# Designing a minibinder for a class I SAM-dependent methyltransferase

The target is a class I SAM-dependent methyltransferase from a Chloroflexota bacterium.

Target sequence: MADLSDRLAISGLAARGFRSILCSNLLEHVVDRGQIALALLEIVPQRGYLFVSGPYRYPLHPDPIDSMFRPTPRELAGLFPGTRLQREAIIKNGRYLDEIRRTPVEFIRLLVRLLLPFYKPARWRRAAMQLVRYLPWMFRRFEATCIILVREG

Starting binder: QPSWEPEIFVDEVDGVRFHVIRARFRDRRRLSPSARRRERINRRFERILKRIAAAELLGRGIVDALNPDQ

Modelled complex:
């Protein structure tokens, strides 16, 4: 269902014609990346621009579907046949710690729950697993692959 | 039903207009705190990409990357 719905949505956009398009944080959420990349190419004319990004160093984020597609710039560009790679970069951003500083009450609530293992043990276990999962990312910067492609074919 | 869908819209950065396609959560109110944090990080990466895109288009003399007659 989701895979078919994604293809139909992208295919419907191809009929509108676009001079350039920016696509971010999409390809790790799809089942068939190749098919979606071809659909994106169809909506950009010759000599049009595609600006594409995706995660490079980034934790699993299961709230949406996450296929763990973590390409280098060359791997990402390889999904788009008939294009020239104009520019590439791996961009660093903040750490998970920086986001905790923006929402400290939620982190304090997590810490308080860890101090109460017998009150609601299932919540304690979820909080403990959350901390273990994200601890390495508190100090490692998140990174994204970014490319600029020009359609030649 | 998937928790996300593609969305498309027009955005303008540094006087340059272009189309953006990205994933959108269908129910943002039900996001966990960690998912909300990741969404903010993703929007920051998107802003950086938009600035890079605008700089590239301006460097080529393109200020309107839309197809307004579509």
């Amino acid at each position: 269902m989701a895979d078919l719905s994604d293809r139909l949505a992208i295919s419907g956009l191809a009929a509108r014609g676009f001079r350039s398009i920016l696509c971010s944080n999409l390809l790790e959420h799809v089942v068939d990346r190749g098919q979606i990349a071809l659909a994106l190419l169809e909506i950009v004319p010759q000599r049009g621009y595609l600006f594409v990004s995706g995660p490079y160093r980034y934790p699993l984020h299961p709230d949406p579907i996450d296929s763990m597609f973590r390409p280098t710039p060359r791997e990402l560009a390889g999904l788009f046949p008939g294009t020239r790679l104009q520019r590439e970069a791996i961009i660093k951003n903040g750490r998970y710690l920086d986001e905790i500083r923006r929402t400290p009450v939620e982190f304090i609530r997590l810490l308080v729950r860890l101090l109460l293992p017998f009150y609601k043990p299932a919540r304690w276990r979820r909080a403990a697993m959350q901390l273990v999962r994200y601890l390495p990312w508190m100090f490692r910067r998140f990174e994204a692959t970014c490319i600029i492609l020009v359609r030649e074919g | 039903q998937p928790s996300w869908e593609p969305e498309i819209f027009v955005d303008e950065v540094d006087g340059v207009r272009f189309h953006v396609i990205r994933a959108r959560f269908r129910d943002r109110r039900r996001l966990s705190p960690s998912a909300r944090r990741r969404e903010r990080i993703n929007r920051r990466f998107e802003r950086i990409l938009k600035r890079i895109a605008a700089a590239e288009l301006l460097g080529r003399g393109i200020v309107d990357a839309l197809n307004p007659d579509q």

All structures and outcomes here are computed predictions, not laboratory measurements.

## Design 1

Q: Ala53, in the binder's first helix, rests against target Phe51. What does A53E do to the starting design?

A: Predicted affinity is far lower, and no reliable binding mode emerges. A larger, charged side chain probably fits poorly against this aromatic ring. The starting binder remains the working design.

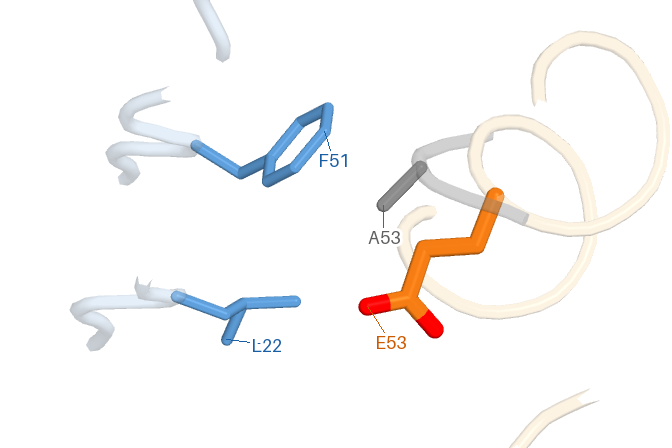
A53E on the earlier pose near target Leu22 and Phe51, with the old side chain gray, the new one orange and target residues blue. Throughout, dashed lines are the polar contacts of just the one model drawn; the text counts only contacts that most of the models share.

## Design 2

Q: Trp4, in the binder's first strand, lies against target Leu26, His29 and Val30. How does W4H compare?

A: The two are level by the score, so the change is dropped. His4 finds no lasting partner, which suggests that the tryptophan's contacts are dispensable.

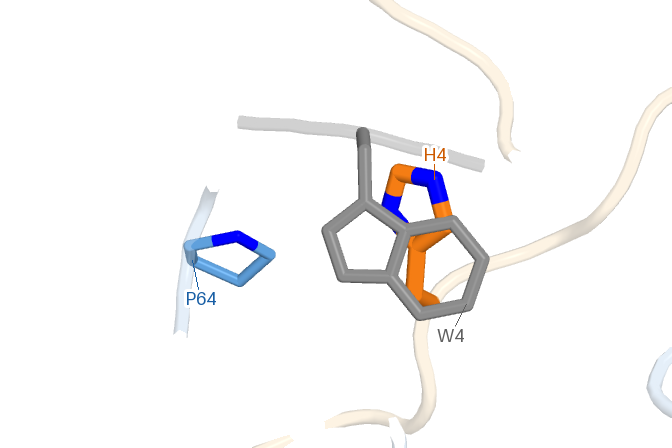
W4H near target Pro64, with the old binder laid onto the new pose.

## Design 3

Q: Binder Arg22, in the second strand, grazes target Ser24, while Leu49, in the first helix, sits against target Leu22, Phe51 and Cys146. What follows from R22W with L49N?

A: The pair underperforms badly in silico, leaving no dependable pose. Putting polar asparagine into a hydrophobic patch is a plausible cause, though the bulky tryptophan could also contribute.

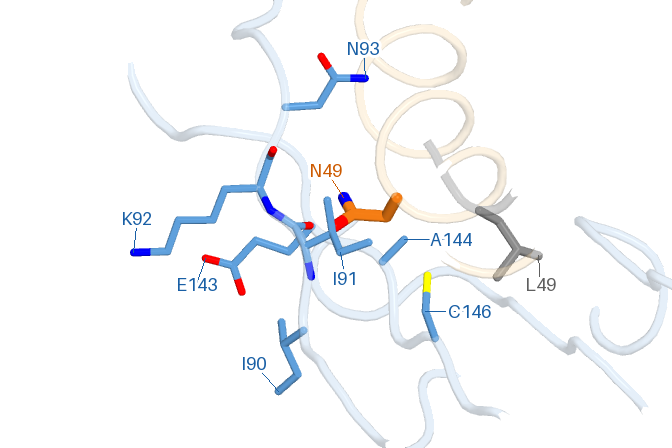
L49N on the earlier pose, near target Ile91, Ala144 and Cys146.

## Design 4

Q: Binder Ile8, in the first strand, contacts target Leu13 and Phe18, and helical Ala35 skims target Asp63. What happens with I8A and A35E?

A: Predicted affinity is about the same, and neither is kept. Ala8 holds only the Leu13 contact, and Glu35 brings a negative charge near Asp63. Both positions appear tolerant.

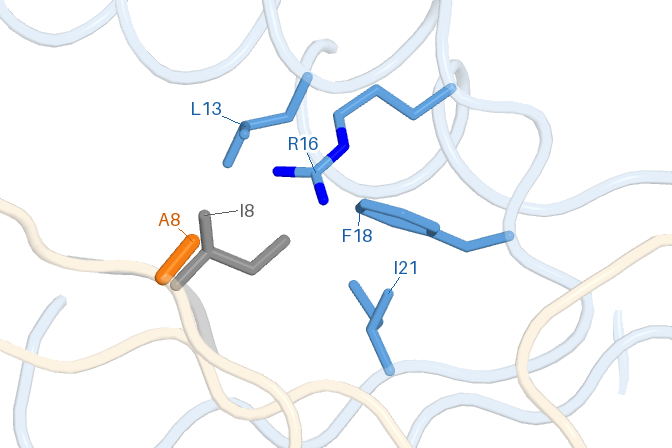
I8A with target Leu13, Arg16, Phe18 and Ile21.

## Design 5

Q: His19, in the binder's second strand, touches target Phe18 and forms a backbone hydrogen bond with target Leu22. How does H19F fare?

A: It is superior by the score and becomes the working design. Phe19 keeps the backbone bond and now meets target Ile21 and Ile43. A nonpolar ring probably suits these isoleucines better than polar histidine does.

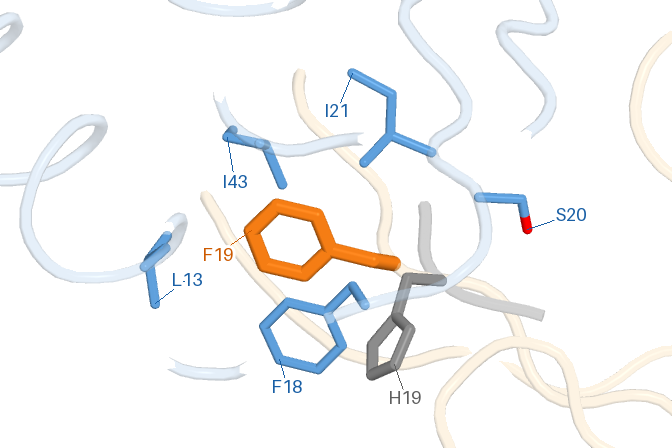
H19F with target Phe18, Ile21 and Ile43.

## Design 6

Q: Binder Phe19 contacts target Ile21 and Ile43, and neighboring Val20 leans on target Leu22. What do F19E and V20E do together?

A: The calculation strongly disfavors them. Glu19 touches target Phe18 but loses the isoleucines and the backbone bond to Leu22, while Glu20 stays against Leu22. Charges are probably costly on this nonpolar surface, though their separate effects are unknown.

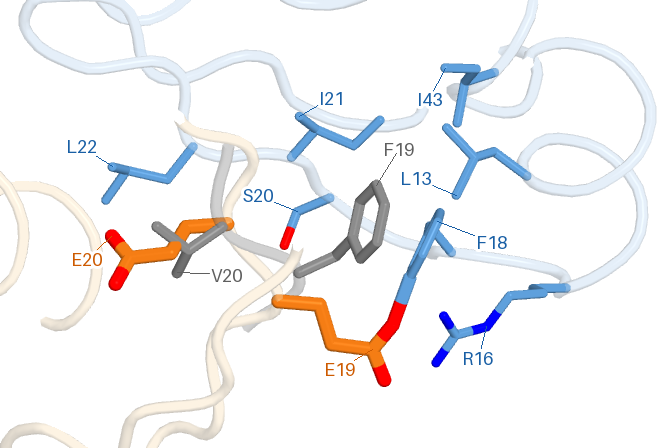
F19E and V20E with target Phe18, Ile21, Leu22 and Ile43.

## Design 7

Q: In the working design, binder Ile8 touches target Leu13. Does I8L matter?

A: The calculation has no real preference, and isoleucine stays. Leu8 contacts target Ser11 instead. As with alanine earlier, the exact shape here seems unimportant.

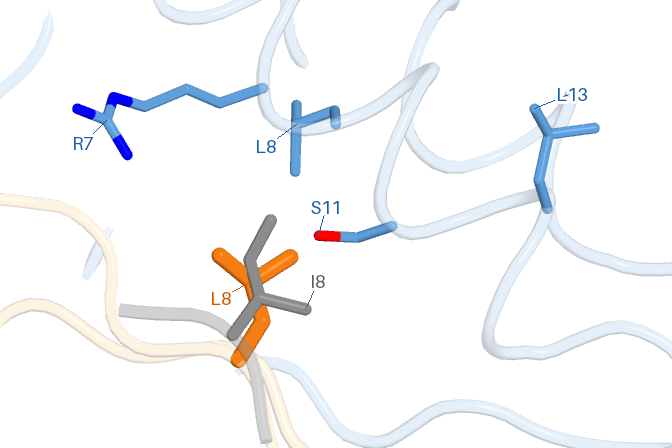
I8L with target Arg7, Leu8, Ser11 and Leu13.

## Design 8

Q: Binder Phe19 lies on target Ile21 and Ile43. Asn42, in the first helix, contacts target Asn25 and hydrogen-bonds to target Tyr58. What comes of F19L with N42M?

A: Predicted affinity is higher, and both changes enter the working design. Leu19 meets target Ala15 and Ile21, and its backbone now bonds to target Ser20 as well as Leu22. Met42 loses the hydrogen bond but still touches Asn25 and Tyr58. Extended strand pairing or methionine's nonpolar contact could explain the gain.

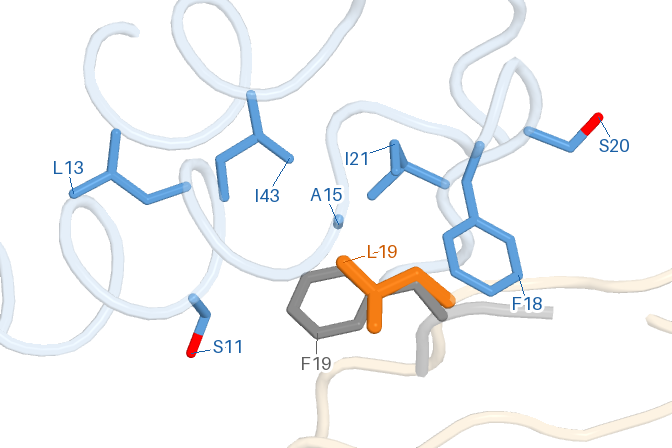
F19L with target Ala15, Ser20, Ile21 and Ile43.

## Design 9

Q: Binder Glu5, in the first strand, brushes target Arg7, and Met42 rests on target Asn25 and Tyr58. How do E5G and M42E compare?

A: They perform about as well as the working design in silico and are set aside. Gly5 has no stable contact, while Glu42 keeps Asn25, leaves Tyr58 and approaches the like-charged target Glu28. This hints that methionine is not essential.

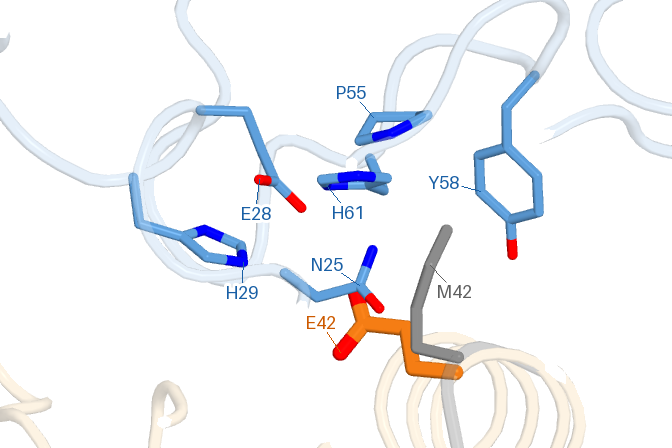
M42E with target Asn25, Glu28 and Tyr58.

## Design 10

Q: Arg43, in the binder's first helix, only just reaches target Asn25. Ile62, in the second helix, contacts target Arg87. What is the effect of R43F with I62Y?

A: The result is inferior by the score. Phe43 finds no steady partner, and Tyr62 still lies against Arg87. Elsewhere, binder Val20 loses target Leu22, but the contacts offer no clear explanation.

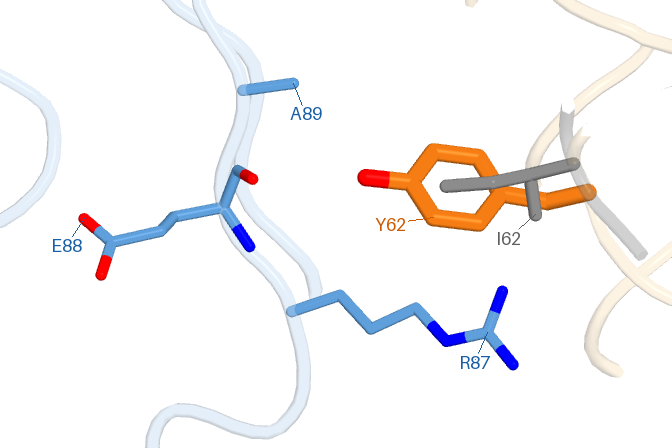
I62Y with target Arg87, Glu88 and Ala89.

## Design 11

Q: Asp69, in the binder's terminal loop, has no persistent target contact. What does D69Q do?

A: Predicted affinity is essentially unchanged, so aspartate remains. Gln69 also stays clear of the target, which probably explains why removing the charge matters little.

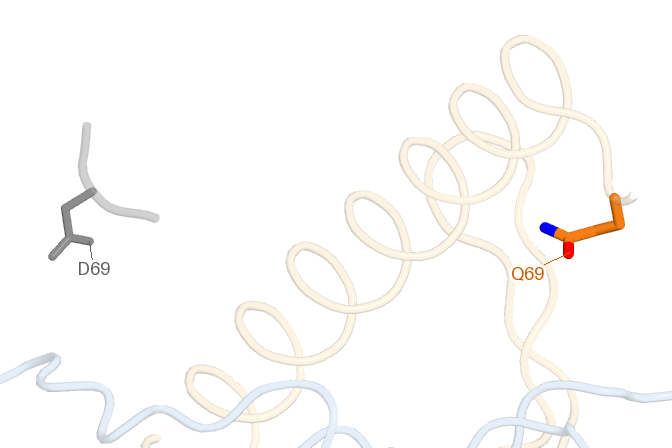
D69Q, with the old binder laid onto the new pose and no target residue close enough to draw.

## Design 12

Q: Binder Glu5 grazes target Arg7, and Leu49 sits on target Leu22, Phe51 and Cys146. How does E5R with L49K turn out?

A: It is far inferior by the score, and the binder shifts position. Arg5 puts a positive charge near Arg7. Lys49 leaves the hydrophobic patch and hydrogen-bonds to target Ser24, Asn25 and Ser53. Together with design 3, this suggests that position 49 needs a nonpolar side chain, although neither design changes it alone.

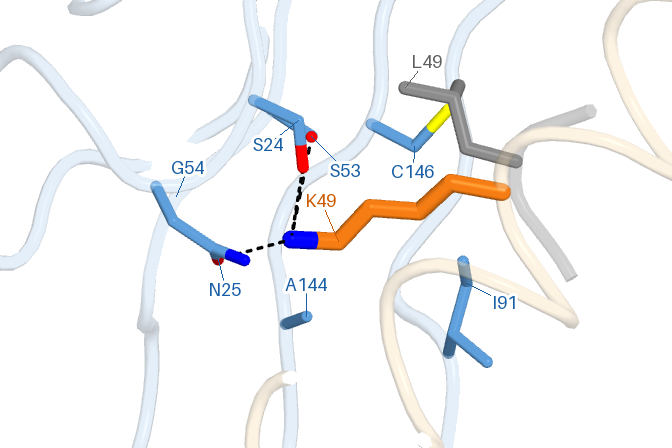
L49K with target Ser24, Asn25, Ser53 and Cys146.

## Design 13

Q: In the binder's first helix, Ala53 touches target Phe51, and Leu57 covers target Tyr49 and Phe51. What happens with A53S and L57G?

A: This design underperforms in silico. Ser53 still reaches Phe51, but Gly57 has no side chain to cover either ring. Lost packing, glycine's tendency to loosen helices and serine's polarity may each contribute.

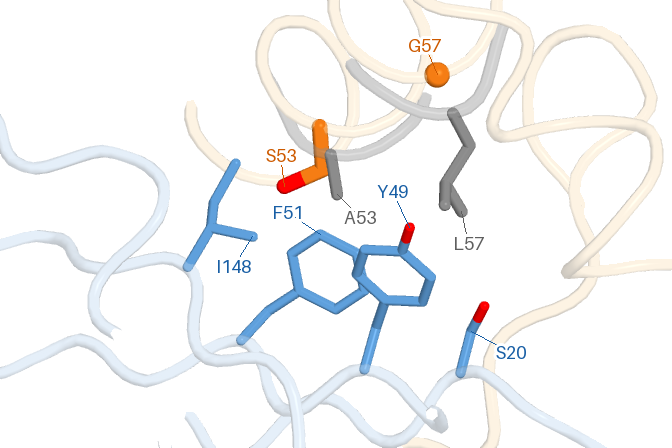
A53S and L57G with target Tyr49, Phe51 and Ile148.

## Design 14

Q: Binder Ile21, in the second strand, touches target Leu8 and forms backbone hydrogen bonds with target Leu22 and Ser24. Ala35 skims target Asp63. How do I21T and A35M fare?

A: The calculation rates them on a par with the working design, which stays. Thr21 keeps the backbone bonds and contacts target Ile21 and Cys23, while Met35 settles against Asp63. Threonine, β-branched like isoleucine, probably preserves the strand well.

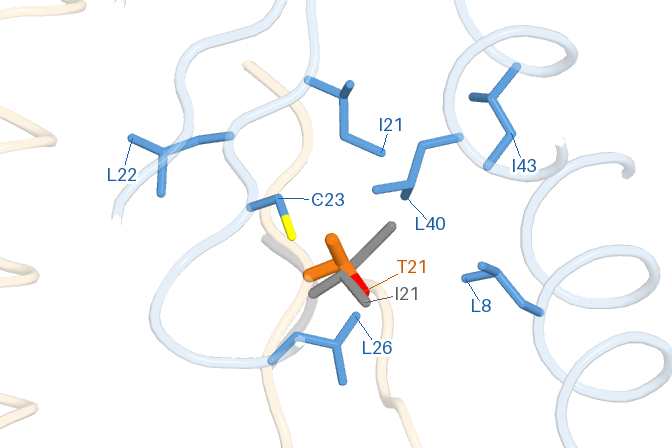
I21T with target Leu8, Ile21, Leu22 and Cys23.

## Design 15

Q: Arg44, in the binder's first helix, forms a salt bridge with target Glu99 and lies against target Arg102, despite their like charges. What does R44K do?

A: Predicted affinity is lower. Lys44 touches target Asn93 but makes no salt bridge. Charge alone seems insufficient: arginine's longer reach and broad guanidinium group probably let it engage Glu99.

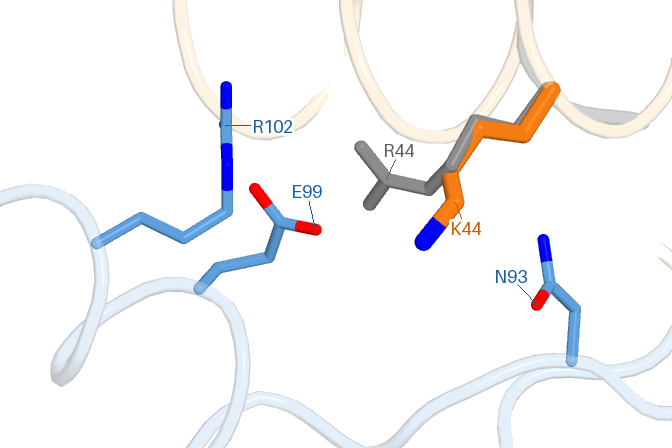
R44K with target Asn93, Glu99 and Arg102.

## Design 16

Q: Binder Arg22 lightly touches target Ser24, Asn25 and Leu26, and Glu46, in the first helix, hydrogen-bonds to Ser24. What follows from R22S with E46N?

A: The pair is disfavored by the calculation. Ser22 gains hydrogen bonds to target Ser24, but the shorter Asn46 only grazes Ser24 and Asn25. The new bonds may fail to replace what the glutamate supplies.

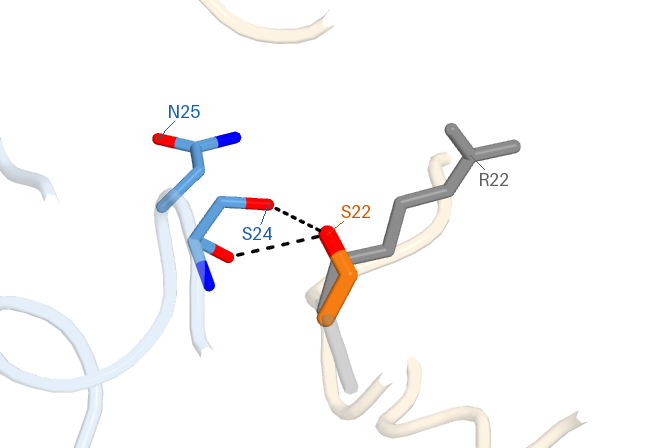
R22S with target Ser24 and Asn25.

## Design 17

Q: Binder Arg22 skims target Ser24, Asn25 and Leu26. Arg38, in the first helix, hydrogen-bonds to Asn25 and contacts target Tyr58 and His61. How do R22H and R38Y compare?

A: Together they outperform the working design in silico, and both are carried forward. His22 remains in light contact with the same residues. Tyr38 keeps Tyr58 and His61, adds target His29 and Pro64, and hydrogen-bonds to target Glu28 and His29. Its ring and hydroxyl seem well matched to this aromatic and polar site, though the change is not tested alone.

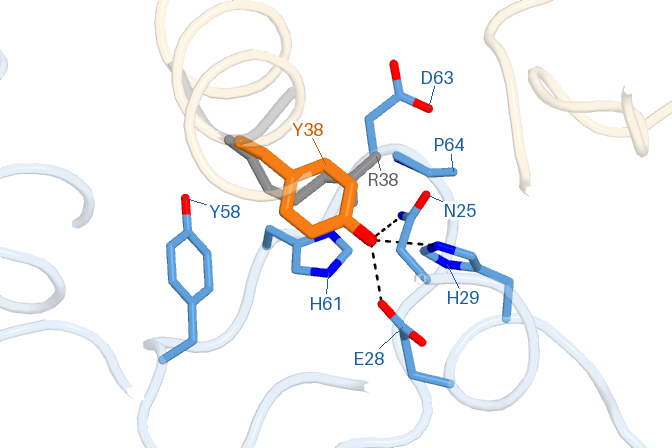
R38Y with target Glu28, His29, Tyr58, His61 and Pro64.

## Design 18

Q: Binder Phe25, in the second strand, touches target Asp63 and Pro64. Glu56, in the first helix, hydrogen-bonds to target Gln86, forms a salt bridge with target Arg87 and contacts target Ile148. What do F25P and E56F do?

A: They roughly tie with the working design by the score and are not adopted. Pro25 has no lasting contact. Phe56 spreads over target Tyr49, Phe51, Gln86, Arg87 and Ile148, perhaps offsetting the lost polar bonds.

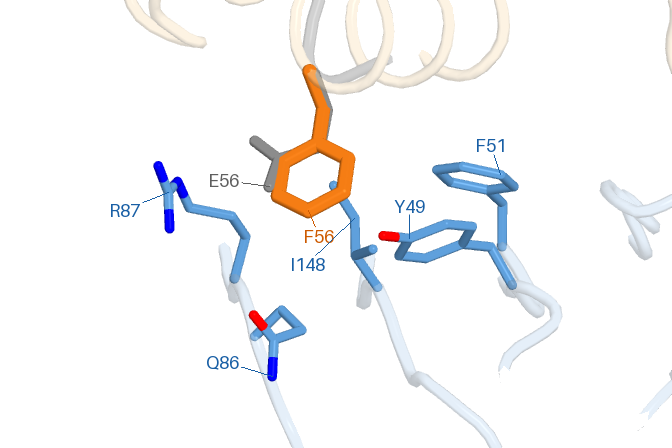
E56F with target Tyr49, Phe51, Gln86, Arg87 and Ile148.

## Design 19

Q: Binder Pro6, in the first strand, rests on target Leu4 and Arg7, and Glu56 contacts target Gln86, Arg87 and Ile148. What happens when P6D accompanies E56F?

A: Predicted affinity barely moves, and the working design stands. Asp6 hydrogen-bonds to the backbone of target Leu4 but sits near the like-charged target Asp3. Phe56 covers target Tyr49, Phe51 and Ile148, again suggesting that packing can replace the salt bridge.

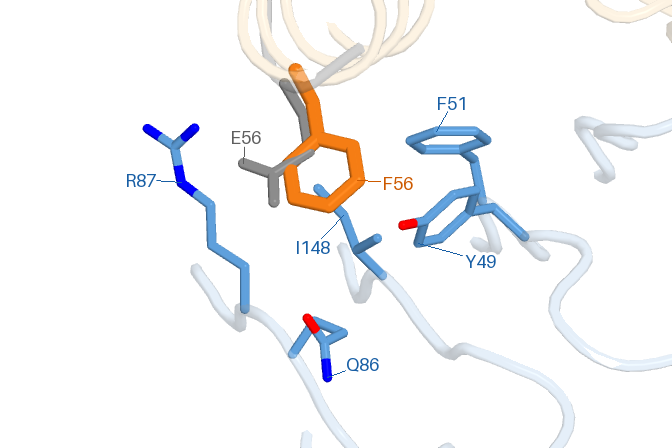
E56F with target Tyr49, Phe51 and Ile148.

## What the predictions favor

The best overall is design 17, which carries H19L, R22H, R38Y and N42M. It is far superior to the starting binder by the score, and its interface is modelled with confidence.

Final binder: QPSWEPEIFVDEVDGVRFLVIHARFRDRRRLSPSARRYERIMRRFERILKRIAAAELLGRGIVDALNPDQ

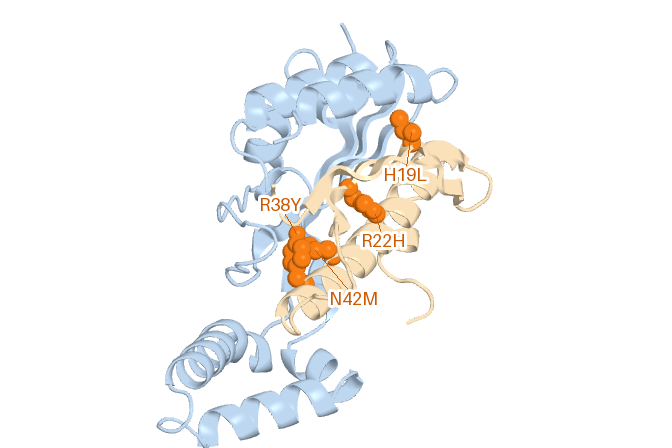
The final complex, with the target pale blue, the binder pale orange and side chains that differ from the start as orange spheres.

The predictions favor a binder strand whose positions 19 and 21 pair with the backbone of target Ser20, Leu22 and Ser24. Position 19 does best with a nonpolar side chain, leucine or phenylalanine, against target Ile21.

Along the binder's first helix, they favor Leu49, small Ala53 and Leu57 over the hydrophobic surface around target Phe51. Binder Phe45 covers the nearby target Ile91 and Phe142, but is never varied. Polar contacts appear to call for specific side chains: binder Arg44 for target Glu99, probably Glu46 for target Ser24, and probably Tyr38 for target Glu28 and His29.

Binder positions 4, 8, 35, 56 and 69 look tolerant. The calculation disfavors glutamate at 53 and lysine at 44. Paired changes also argue against charges at 19 and 20, polar or charged residues at 49, and glycine at 57.